Researcher: The target is dTTP/UTP pyrophosphatase from Lactobacillaceae: MSLILASSSPRRQELLRRITTNFESIPARVSEHINEPLAPAQHVQTLAARKGNAISAQYPTATVLSADTVVSFREQIFGKPKSLAAARATLNLLQGQTHQVYTAVWLKRPQQEIQQRVVRTDVTFLSLTAHQIERYLSTDEYRDKAGAYGIQGYGGLLIKAITGDCYNVMGLPITVVSELLAGDELFLD

The starting nanobody is: EVQLVESGGRLVRTGGSLRLSCAASGLTDRYYILSWFRQAPGKEREVVADIIWLLGITWHADFVKGRFTISRDNAKNTVYLQMNSLKPEDTAVYYCARSYLVSGKIAYHWGQGTQVTVSS

Co-folded model of the target and the binder:
């Protein structure tokens, strides 16, 4: 009743349930267009805040949690691919490289100051052949994933190493969210 | 060299159907992608559908939502776009394209385009 997750992501919902099951998911219907390029950390902060503010305005007595996640490589931001050709290009660029995943978390309790956090995780891909990239694309898993891959499915086969919070790669850094929502209790239920 | 020749664009009524064709030659990659793009007056080209030729794997943009279907005929080296339930908003020049990578960035070979006009 009192907590709203401002996201439609099934993965963020699943991850938040490790801290509390008492929340509603209400996605913000706002533009994610940014007029001028921002650094990846600032980009996710801006979008998480935009989504959070929109929901807080509609539900001023609720606690609102929002998040935004991007894949970044050489300061370029890679969102959900807008075509199959774009997904292939992204995987060709990232293979054999270390890229970053940034998630911003935005929290507002009624009548309290906004709390924000940004989490970075480094992800190193295996070197991949053209055939392996096409095999991954054939799974259709890439469609709704930043950076054209998802760690929990077949995308786990692409990853050589992770440095940092692996739940951040899934879309919600649950230790940071636990600190913000539950403090010393770790979880609310 | 890569040659892409579109055909089939014409005037159709709202709710009508149309099939576009793209004859392709000069493609040597094992996993080449052929695409349909469209460009409405005053707008940028936007991708409508992709197909990985060898695998038959397709992708369609959300704004066509099951109305358009990309397909292929291996024997004729031809890609089709079947367009159903046409709307005035679908009025555009439709381009066949083949993507390739230059220093990790997407580049395209373009056909000359075929005009589709959807009347009220």
């Amino acid at each position: 009743m009192s907590l709203i997750l401002a996201s439609s992501s099934p993965r963020r919902q699943e991850l938040l349930r490790r801290i509390t099951t008492n929340f509603e998911s209400i996605p913000a219907r706002v533009s994610e267009h940014i007029n001028e390029p921002l650094a990846p950390a600032q980009h996710v902060q801006t979008l998480a805040a935009r989504k959070g503010n929109a929901i807080s305005a509609q539900y001023p007595t609720a606690t609102v949690l929002s998040a935004d996640t991007v894949v970044s490589f050489r300061e370029q931001i890679f969102g959900k691919p807008k075509s199959l050709a774009a997904a292939r290009a992204t995987l060709n660029l990232l293979q054999g490289q270390t890229h970053q995943v940034y998630t911003a978390v935005w929290l507002k309790r009624p009548q309290q100051e906004i709390q924000q956090r940004v989490v970075r995780t480094d992800v190193t891909f295996l070197s991949l052949t053209a055939h392996q990239i096409e095999r991954y694309l054939s799974t259709d898993e890439y469609r709704d994933k930043a950076g054209a891959y998802g760690i929990q499915g077949y995308g786990g086969l692409l990853i050589k190493a992770i440095t940092g919070d692996c739940y951040n790669v899934m879309g919600l850094p649950i230790t940071v969210v636990s600190e913000l929502l539950a403090g010393d209790e770790l979880f609310l239920d | 060299e890569v040659q892409l020749v579109e055909s089939g664009g014409r005037l159709v009524r709202t709710g009508g159907s149309l099939r576009l064709s793209c004859a392709a030659s000069g493609l040597t990659d094992r996993y080449y992608i052929l695409s349909w793009f469209r460009q409405a007056p005053g707008k940028e080209r936007e991708v409508v559908a992709d197909i990985i030729w060898l695998l038959g794997i397709t992708w369609h943009a959300d704004f066509v939502k099951g109305r358009f279907t990309i397909s292929r005929d291996n024997a004729k080296n031809t890609v089709y776009l079947q367009m159903n339930s046409l709307k005035p908003e679908d009025t555009a020049v439709y381009y066949c394209a083949r993507s390739y990578l230059v220093s990790g960035k997407i580049a395209y070979h373009w056909g000359q385009g075929t005009q589709v006009t959807v009347s009220s």

Modeller: Every structure here is computed, and every binding outcome is inferred from those structures rather than measured.

Researcher: Numbering each chain sequentially, what does I33R in the binder's CDR1 do?

Modeller: It is predicted to bind far worse than the start. Binder Ile33 rests against target Leu84, Ala85 and Arg88 on a helix, whereas the arginine variant has no reliable placement. A long, positive side chain probably suits neither the nonpolar patch nor the charge of Arg88. Ile33 stays.

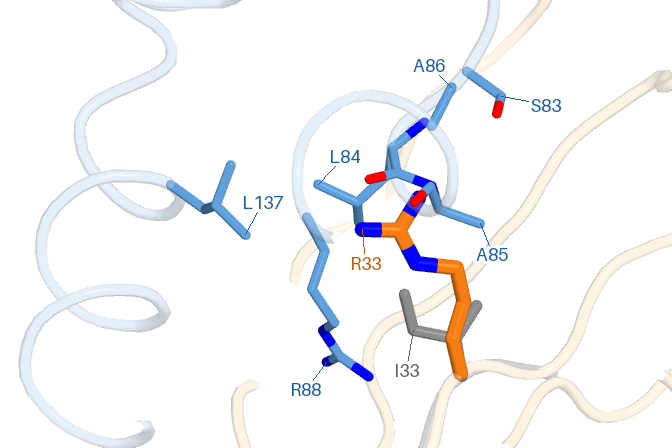
I33R is overlaid on the earlier pose, with the old side chain gray, the new one orange, and target residues including Leu84, Ala85 and Arg88 blue. Throughout, dashed lines are the polar contacts of just the one model drawn; a bond that most other predictions lack is treated as absent in the text.

Researcher: What about K105R in CDR3?

Modeller: The predicted effect is negative, so the edit is dropped. Binder Lys105 has no consistent contact with the target, and arginine preserves its charge, yet the pose becomes uncertain. The contacts do not explain this.

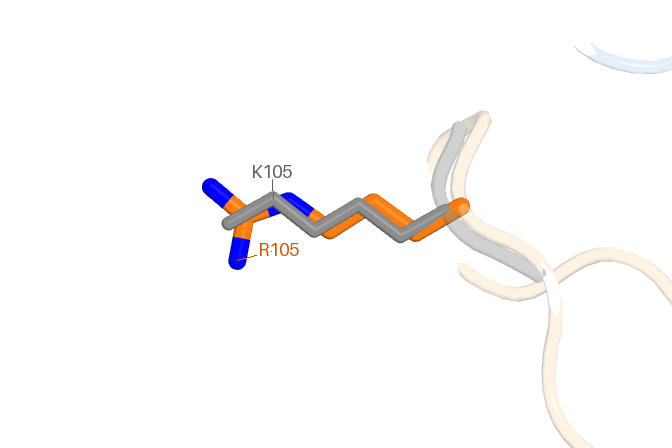
K105R is shown with no target residue near enough to draw.

Researcher: And D50S in CDR2?

Modeller: That is predicted to be strongly deleterious. Binder Asp50 hydrogen-bonds to the backbone of target Leu84 and Ala85 and lies against Leu84. With serine, no dependable pose emerges. Being shorter and uncharged, it probably cannot replace the carboxylate at the start of that helix. Asp50 is retained.

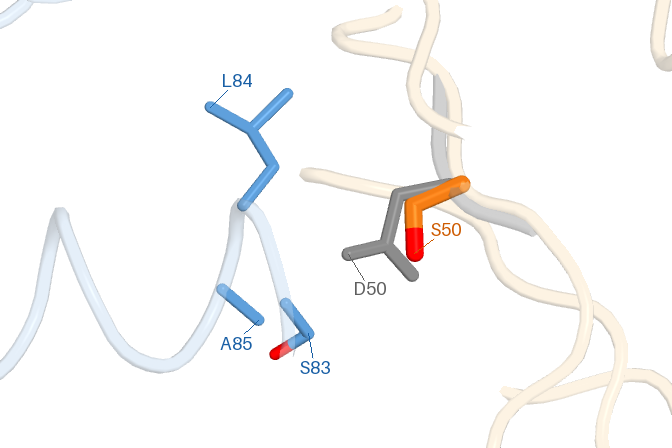
D50S is overlaid on the earlier pose beside target Ser83, Leu84 and Ala85.

Researcher: How does L54A, also in CDR2, fare?

Modeller: It is predicted to bind better and becomes the running best. Neither leucine nor alanine keeps a steady hold on the target, so direct contacts offer no explanation. Removing bulk might help the loop settle, but that is conjecture.

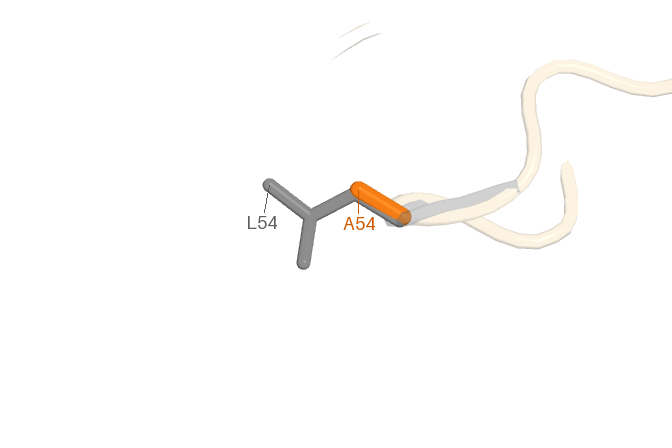
L54A is shown with no target residue within drawing distance.

Researcher: What happens with T58I/W59R in CDR2?

Modeller: The predicted effect is strongly negative, and neither edit is kept. Binder Thr58 makes a backbone hydrogen bond to target Arg143, while binder Trp59 spreads across target Lys82, Ser83, Leu84 and Arg143. The variant cannot be placed reliably. Swapping a broad ring for a positive charge near two basic residues is a plausible cause, though the edits are not separated.

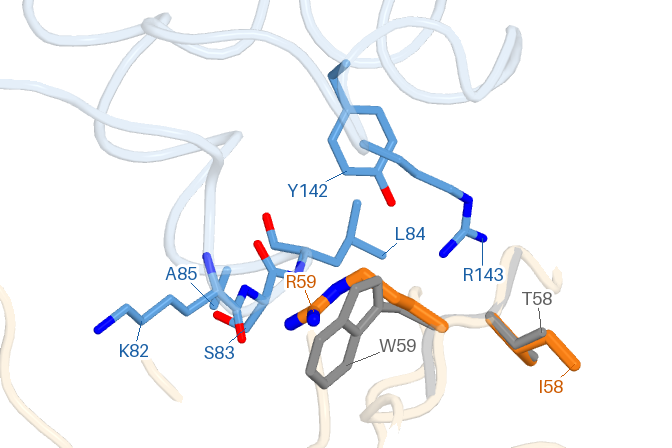
T58I/W59R is overlaid on the earlier pose near target Lys82, Leu84, Tyr142 and Arg143.

Researcher: And T58Y/L101V, spanning CDR2 and CDR3?

Modeller: The pair is predicted to bind much worse and is discarded. In the running best, binder Thr58 has its backbone bond, and binder Leu101 meets target Ala89 and Asn92. Afterwards the pose is unresolved. Valine may fall short of the helix, or tyrosine may disturb the backbone at position 58.

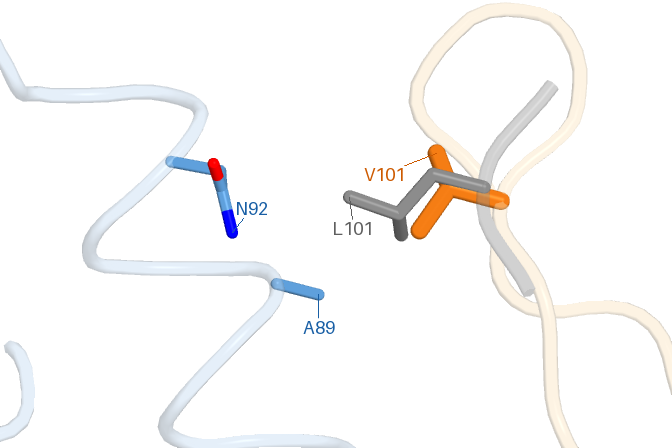
L101V is shown with target Ala89 and Asn92.

Researcher: What does I33V/S99T, in CDR1 and CDR3, do?

Modeller: It is predicted to be neutral, leaving the running best unchanged. Binder Val33 keeps target Ala85 and Arg88 but loses Leu84. Binder Ser99 grazes target Ala85, and threonine also brushes Arg88. Meanwhile binder Ile52, Leu55 and Ile57 gain contacts with target Glu134, Arg135 and Leu84, respectively, which may offset the loss.

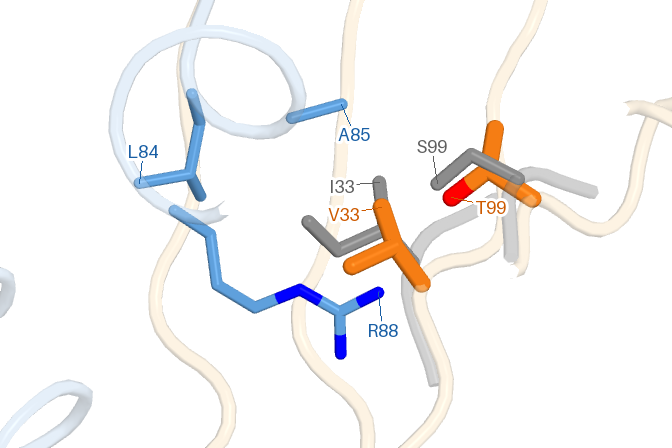
I33V/S99T is shown with target Leu84, Ala85 and Arg88.

Researcher: How about L101V/Y108M, both in CDR3?

Modeller: This is predicted to be highly deleterious and is not adopted. Binder Leu101 normally lies against target Ala89 and Asn92, and binder Tyr108 just skims target Ala85. The variant has no trustworthy pose. Both trials containing Val101 fare badly, suggesting that leucine's reach matters, but neither isolates it.

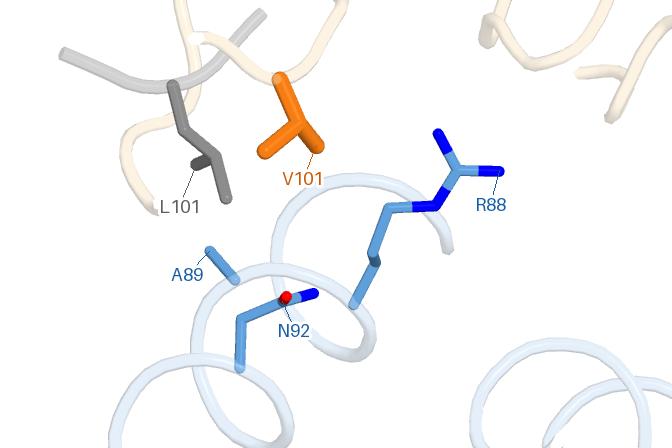
L101V is overlaid on the earlier pose beside target Arg88, Ala89 and Asn92.

Researcher: What comes of L55F in CDR2?

Modeller: It is predicted to bind far worse, so Leu55 stays. That binder leucine only brushes target Glu134, yet phenylalanine leaves the placement uncertain. So light a contact explains little, though a rigid ring may not fit beside this second target helix.

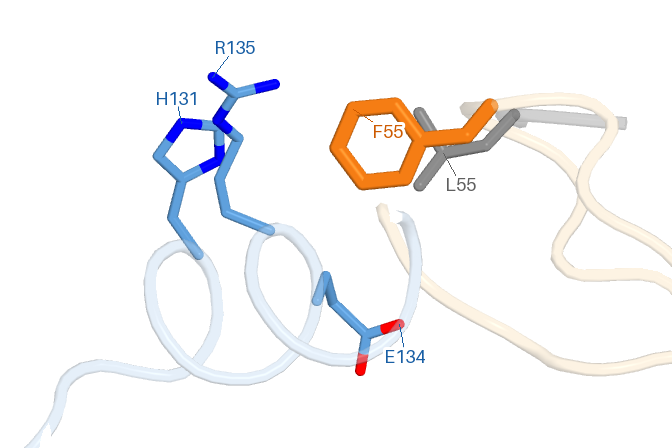
L55F is shown with target His131, Glu134 and Arg135.

Researcher: And Y32H/Y108F, in CDR1 and CDR3?

Modeller: The predicted effect is sharply negative, and both tyrosines remain. Binder Tyr32 and Tyr108 make only glancing contact with target Arg88 and Ala85, respectively, which hardly accounts for the variant's lack of a reliable pose. Either tyrosine might instead support the binder's own loops.

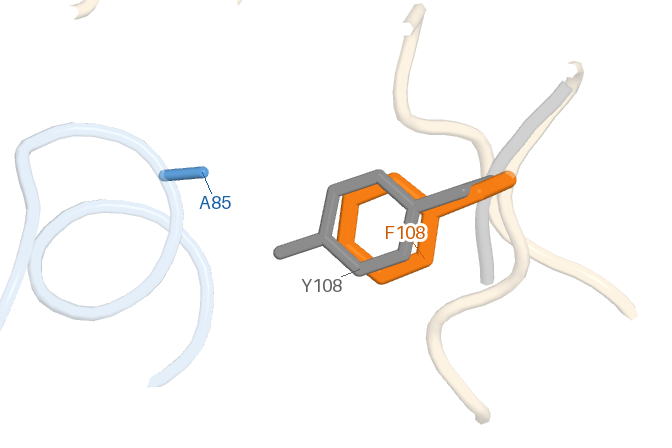
Y108F is overlaid on the earlier pose beside target Ala85.

Researcher: What about I52M/S103R, in CDR2 and CDR3?

Modeller: The pair is predicted to be beneficial and joins L54A in the running best. Binder Ile52 touches target Leu84, while methionine also reaches Glu134 and Leu137, bridging the two helices. Binder position 103 has no steady contact before or after, and binder Tyr31 loses its hydrogen bond to target His131. Methionine's flexible reach is a plausible reason for the gain, but Arg103 may contribute.

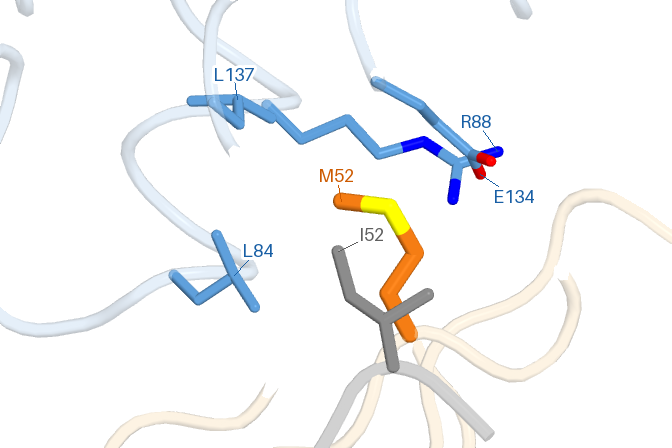
I52M is shown with target Leu84, Arg88, Glu134 and Leu137.

Researcher: How does I57A/I106L, in the same two loops, fare?

Modeller: The predicted effect is positive, and both edits are carried forward. Binder Ala57 still meets target Ser138, as isoleucine does. Binder Leu106 keeps target Ala85 and Ala89 and adds Ala86. Binder Met52, Leu55 and Trp59 also gain target Ser138, Arg135 and Tyr142, respectively. Less bulk at 57 may let CDR2 sit closer, while leucine may cover the alanine patch better.

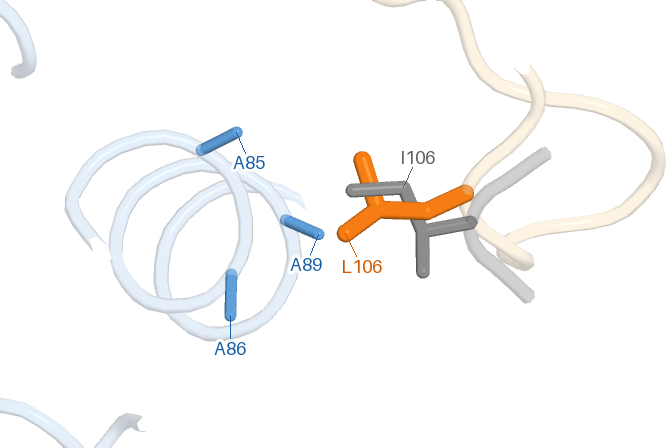
I106L is shown with target Ala85, Ala86 and Ala89.

Researcher: What does Y31Q/M52H, in CDR1 and CDR2, do?

Modeller: It is predicted to bind much worse and is set aside. Binder Gln31 keeps the backbone hydrogen bond to target Arg88 but loses tyrosine's packing against Ala130, His131 and Glu134. Binder His52 trades methionine's packing across both helices for hydrogen bonds to target Arg88 and Glu134. Binder Asp50 gains a bond to target Ser83, but binder Leu55 and Ala57 lose their packing. The added polar bonds apparently cannot repay the lost surface contact.

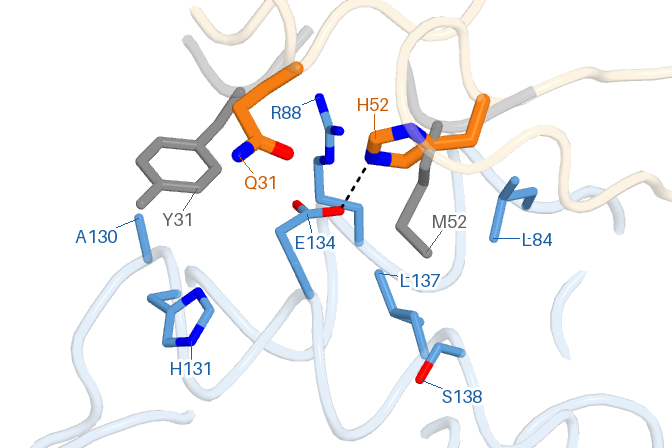
Y31Q/M52H is shown with target residues including Leu84, Arg88, His131 and Glu134.

Researcher: And Y31M alone?

Modeller: That is predicted to be neutral, so Tyr31 stays. Methionine preserves both the backbone bond to target Arg88 and the packing against Ala130, His131 and Glu134, although binder Met52 slips off target Ser138. This suggests that position 31 can use a sizeable nonpolar side chain without a ring.

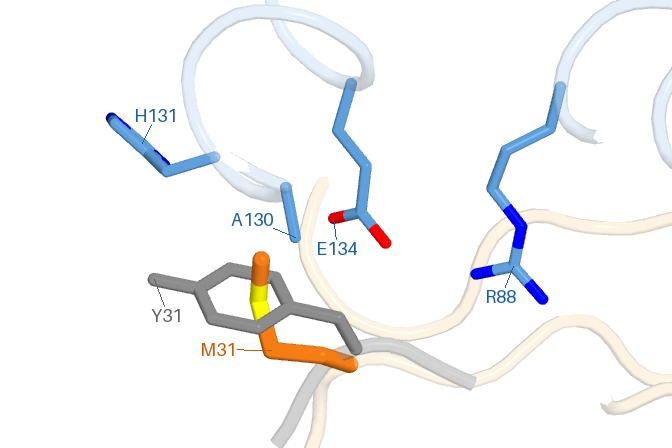
Y31M is shown with target Arg88, Ala130, His131 and Glu134.

Researcher: What happens with I33L/S99Y?

Modeller: The predicted effect is strongly negative, and the running best stands. Binder Ile33 fits against target Leu84, Ala85 and Arg88, with binder Ser99 lightly touching the latter two. The variant finds no convincing pose. Since valine and threonine are tolerated here in an earlier design, tyrosine's bulk or leucine's different branching may crowd the helix.

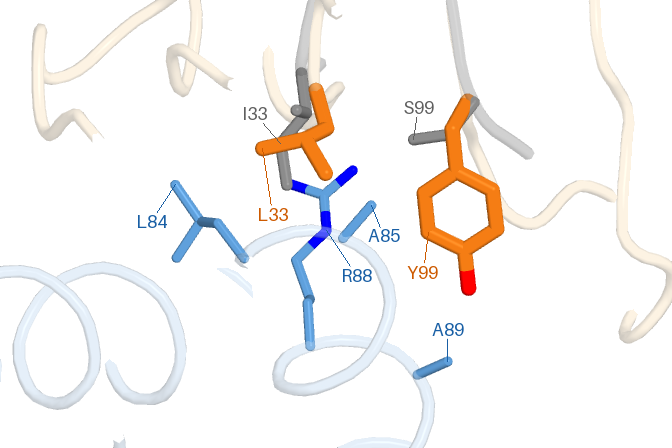
I33L/S99Y is overlaid on the earlier pose beside target Leu84, Ala85, Arg88 and Ala89.

Researcher: How about S99G/L106G in CDR3?

Modeller: It is predicted to be severely deleterious and is dropped. Glycines remove the binder's Leu106 side chain from target Ala85, Ala86 and Ala89, along with the lightly touching Ser99 side chain, and the placement becomes unreliable. Lost nonpolar cover and a floppier loop could both contribute.

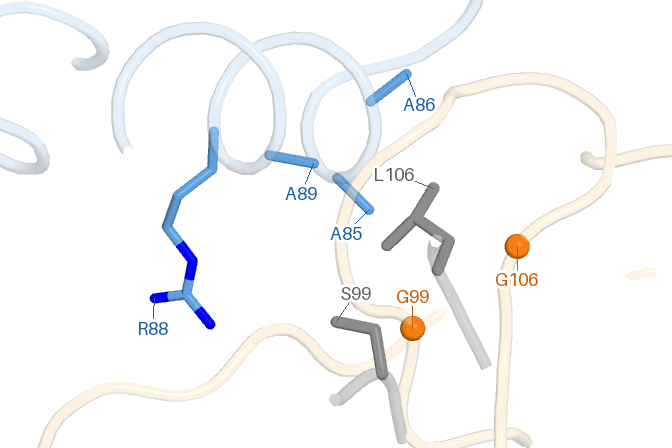
S99G/L106G is overlaid on the earlier pose beside target Ala85, Ala86, Arg88 and Ala89.

Researcher: And Y31K/L55D, in CDR1 and CDR2?

Modeller: This variant is predicted to bind worse and is not kept. Binder Lys31 retains the backbone bond to target Arg88 but loses tyrosine's packing. Binder Asp55 exchanges leucine's contacts with target Glu134 and Arg135 for a hydrogen bond to Ser138, which binder Met52 no longer touches. The new charges look complementary to this helix, but packing seems to matter more.

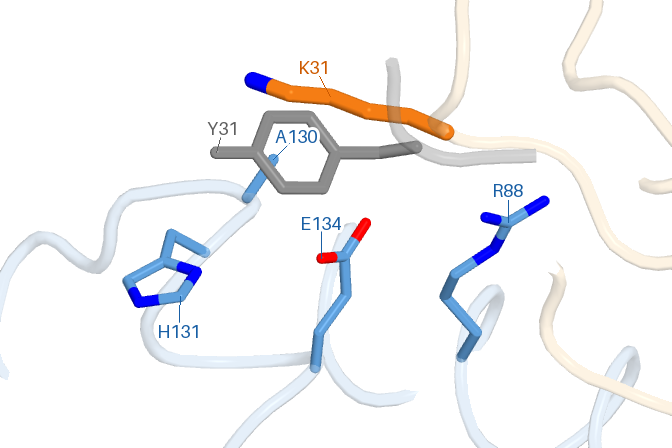
Y31K is shown with target Arg88, Ala130, His131 and Glu134.

Researcher: Which design is best overall?

Modeller: The one carrying I52M/L54A/I57A/S103R/I106L is predicted to bind far better than the start, with moderate confidence in its modelled interface. Its sequence is: EVQLVESGGRLVRTGGSLRLSCAASGLTDRYYILSWFRQAPGKEREVVADIMWALGATWHADFVKGRFTISRDNAKNTVYLQMNSLKPEDTAVYYCARSYLVRGKLAYHWGQGTQVTVSS

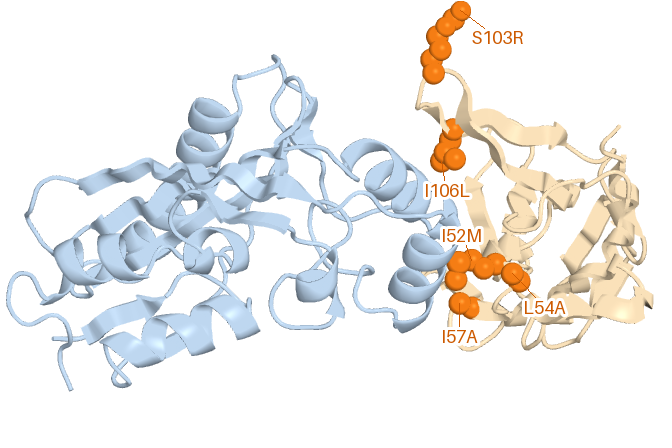
The final complex shows the target in pale blue, the binder in pale orange, and side chains that differ from the start as orange spheres.

Researcher: What does this target want from a binder?

Modeller: The predictions favor nonpolar cover along the target helix from Leu84 to Asn92, supplied by binder Ile33, Leu101 and Leu106. At its start, they favor binder Asp50 bonding to the backbone, flanked by the broad ring of Trp59 and by framework Val47 against target Ser83. Binder Thr58 adds a backbone bond to target Arg143.

Toward the target helix from Ala130 to Ser138, they favor tyrosine or methionine at binder position 31, flexible methionine at 52, leucine at 55, and small residues at 54 and 57. They disfavor arginine at 33, serine at 50, phenylalanine at 55, and trading packing for charges or hydrogen bonds. Paired edits also caution against arginine at 59, bulk at 99 and shortening 101 or 106, though those individual effects remain uncertain.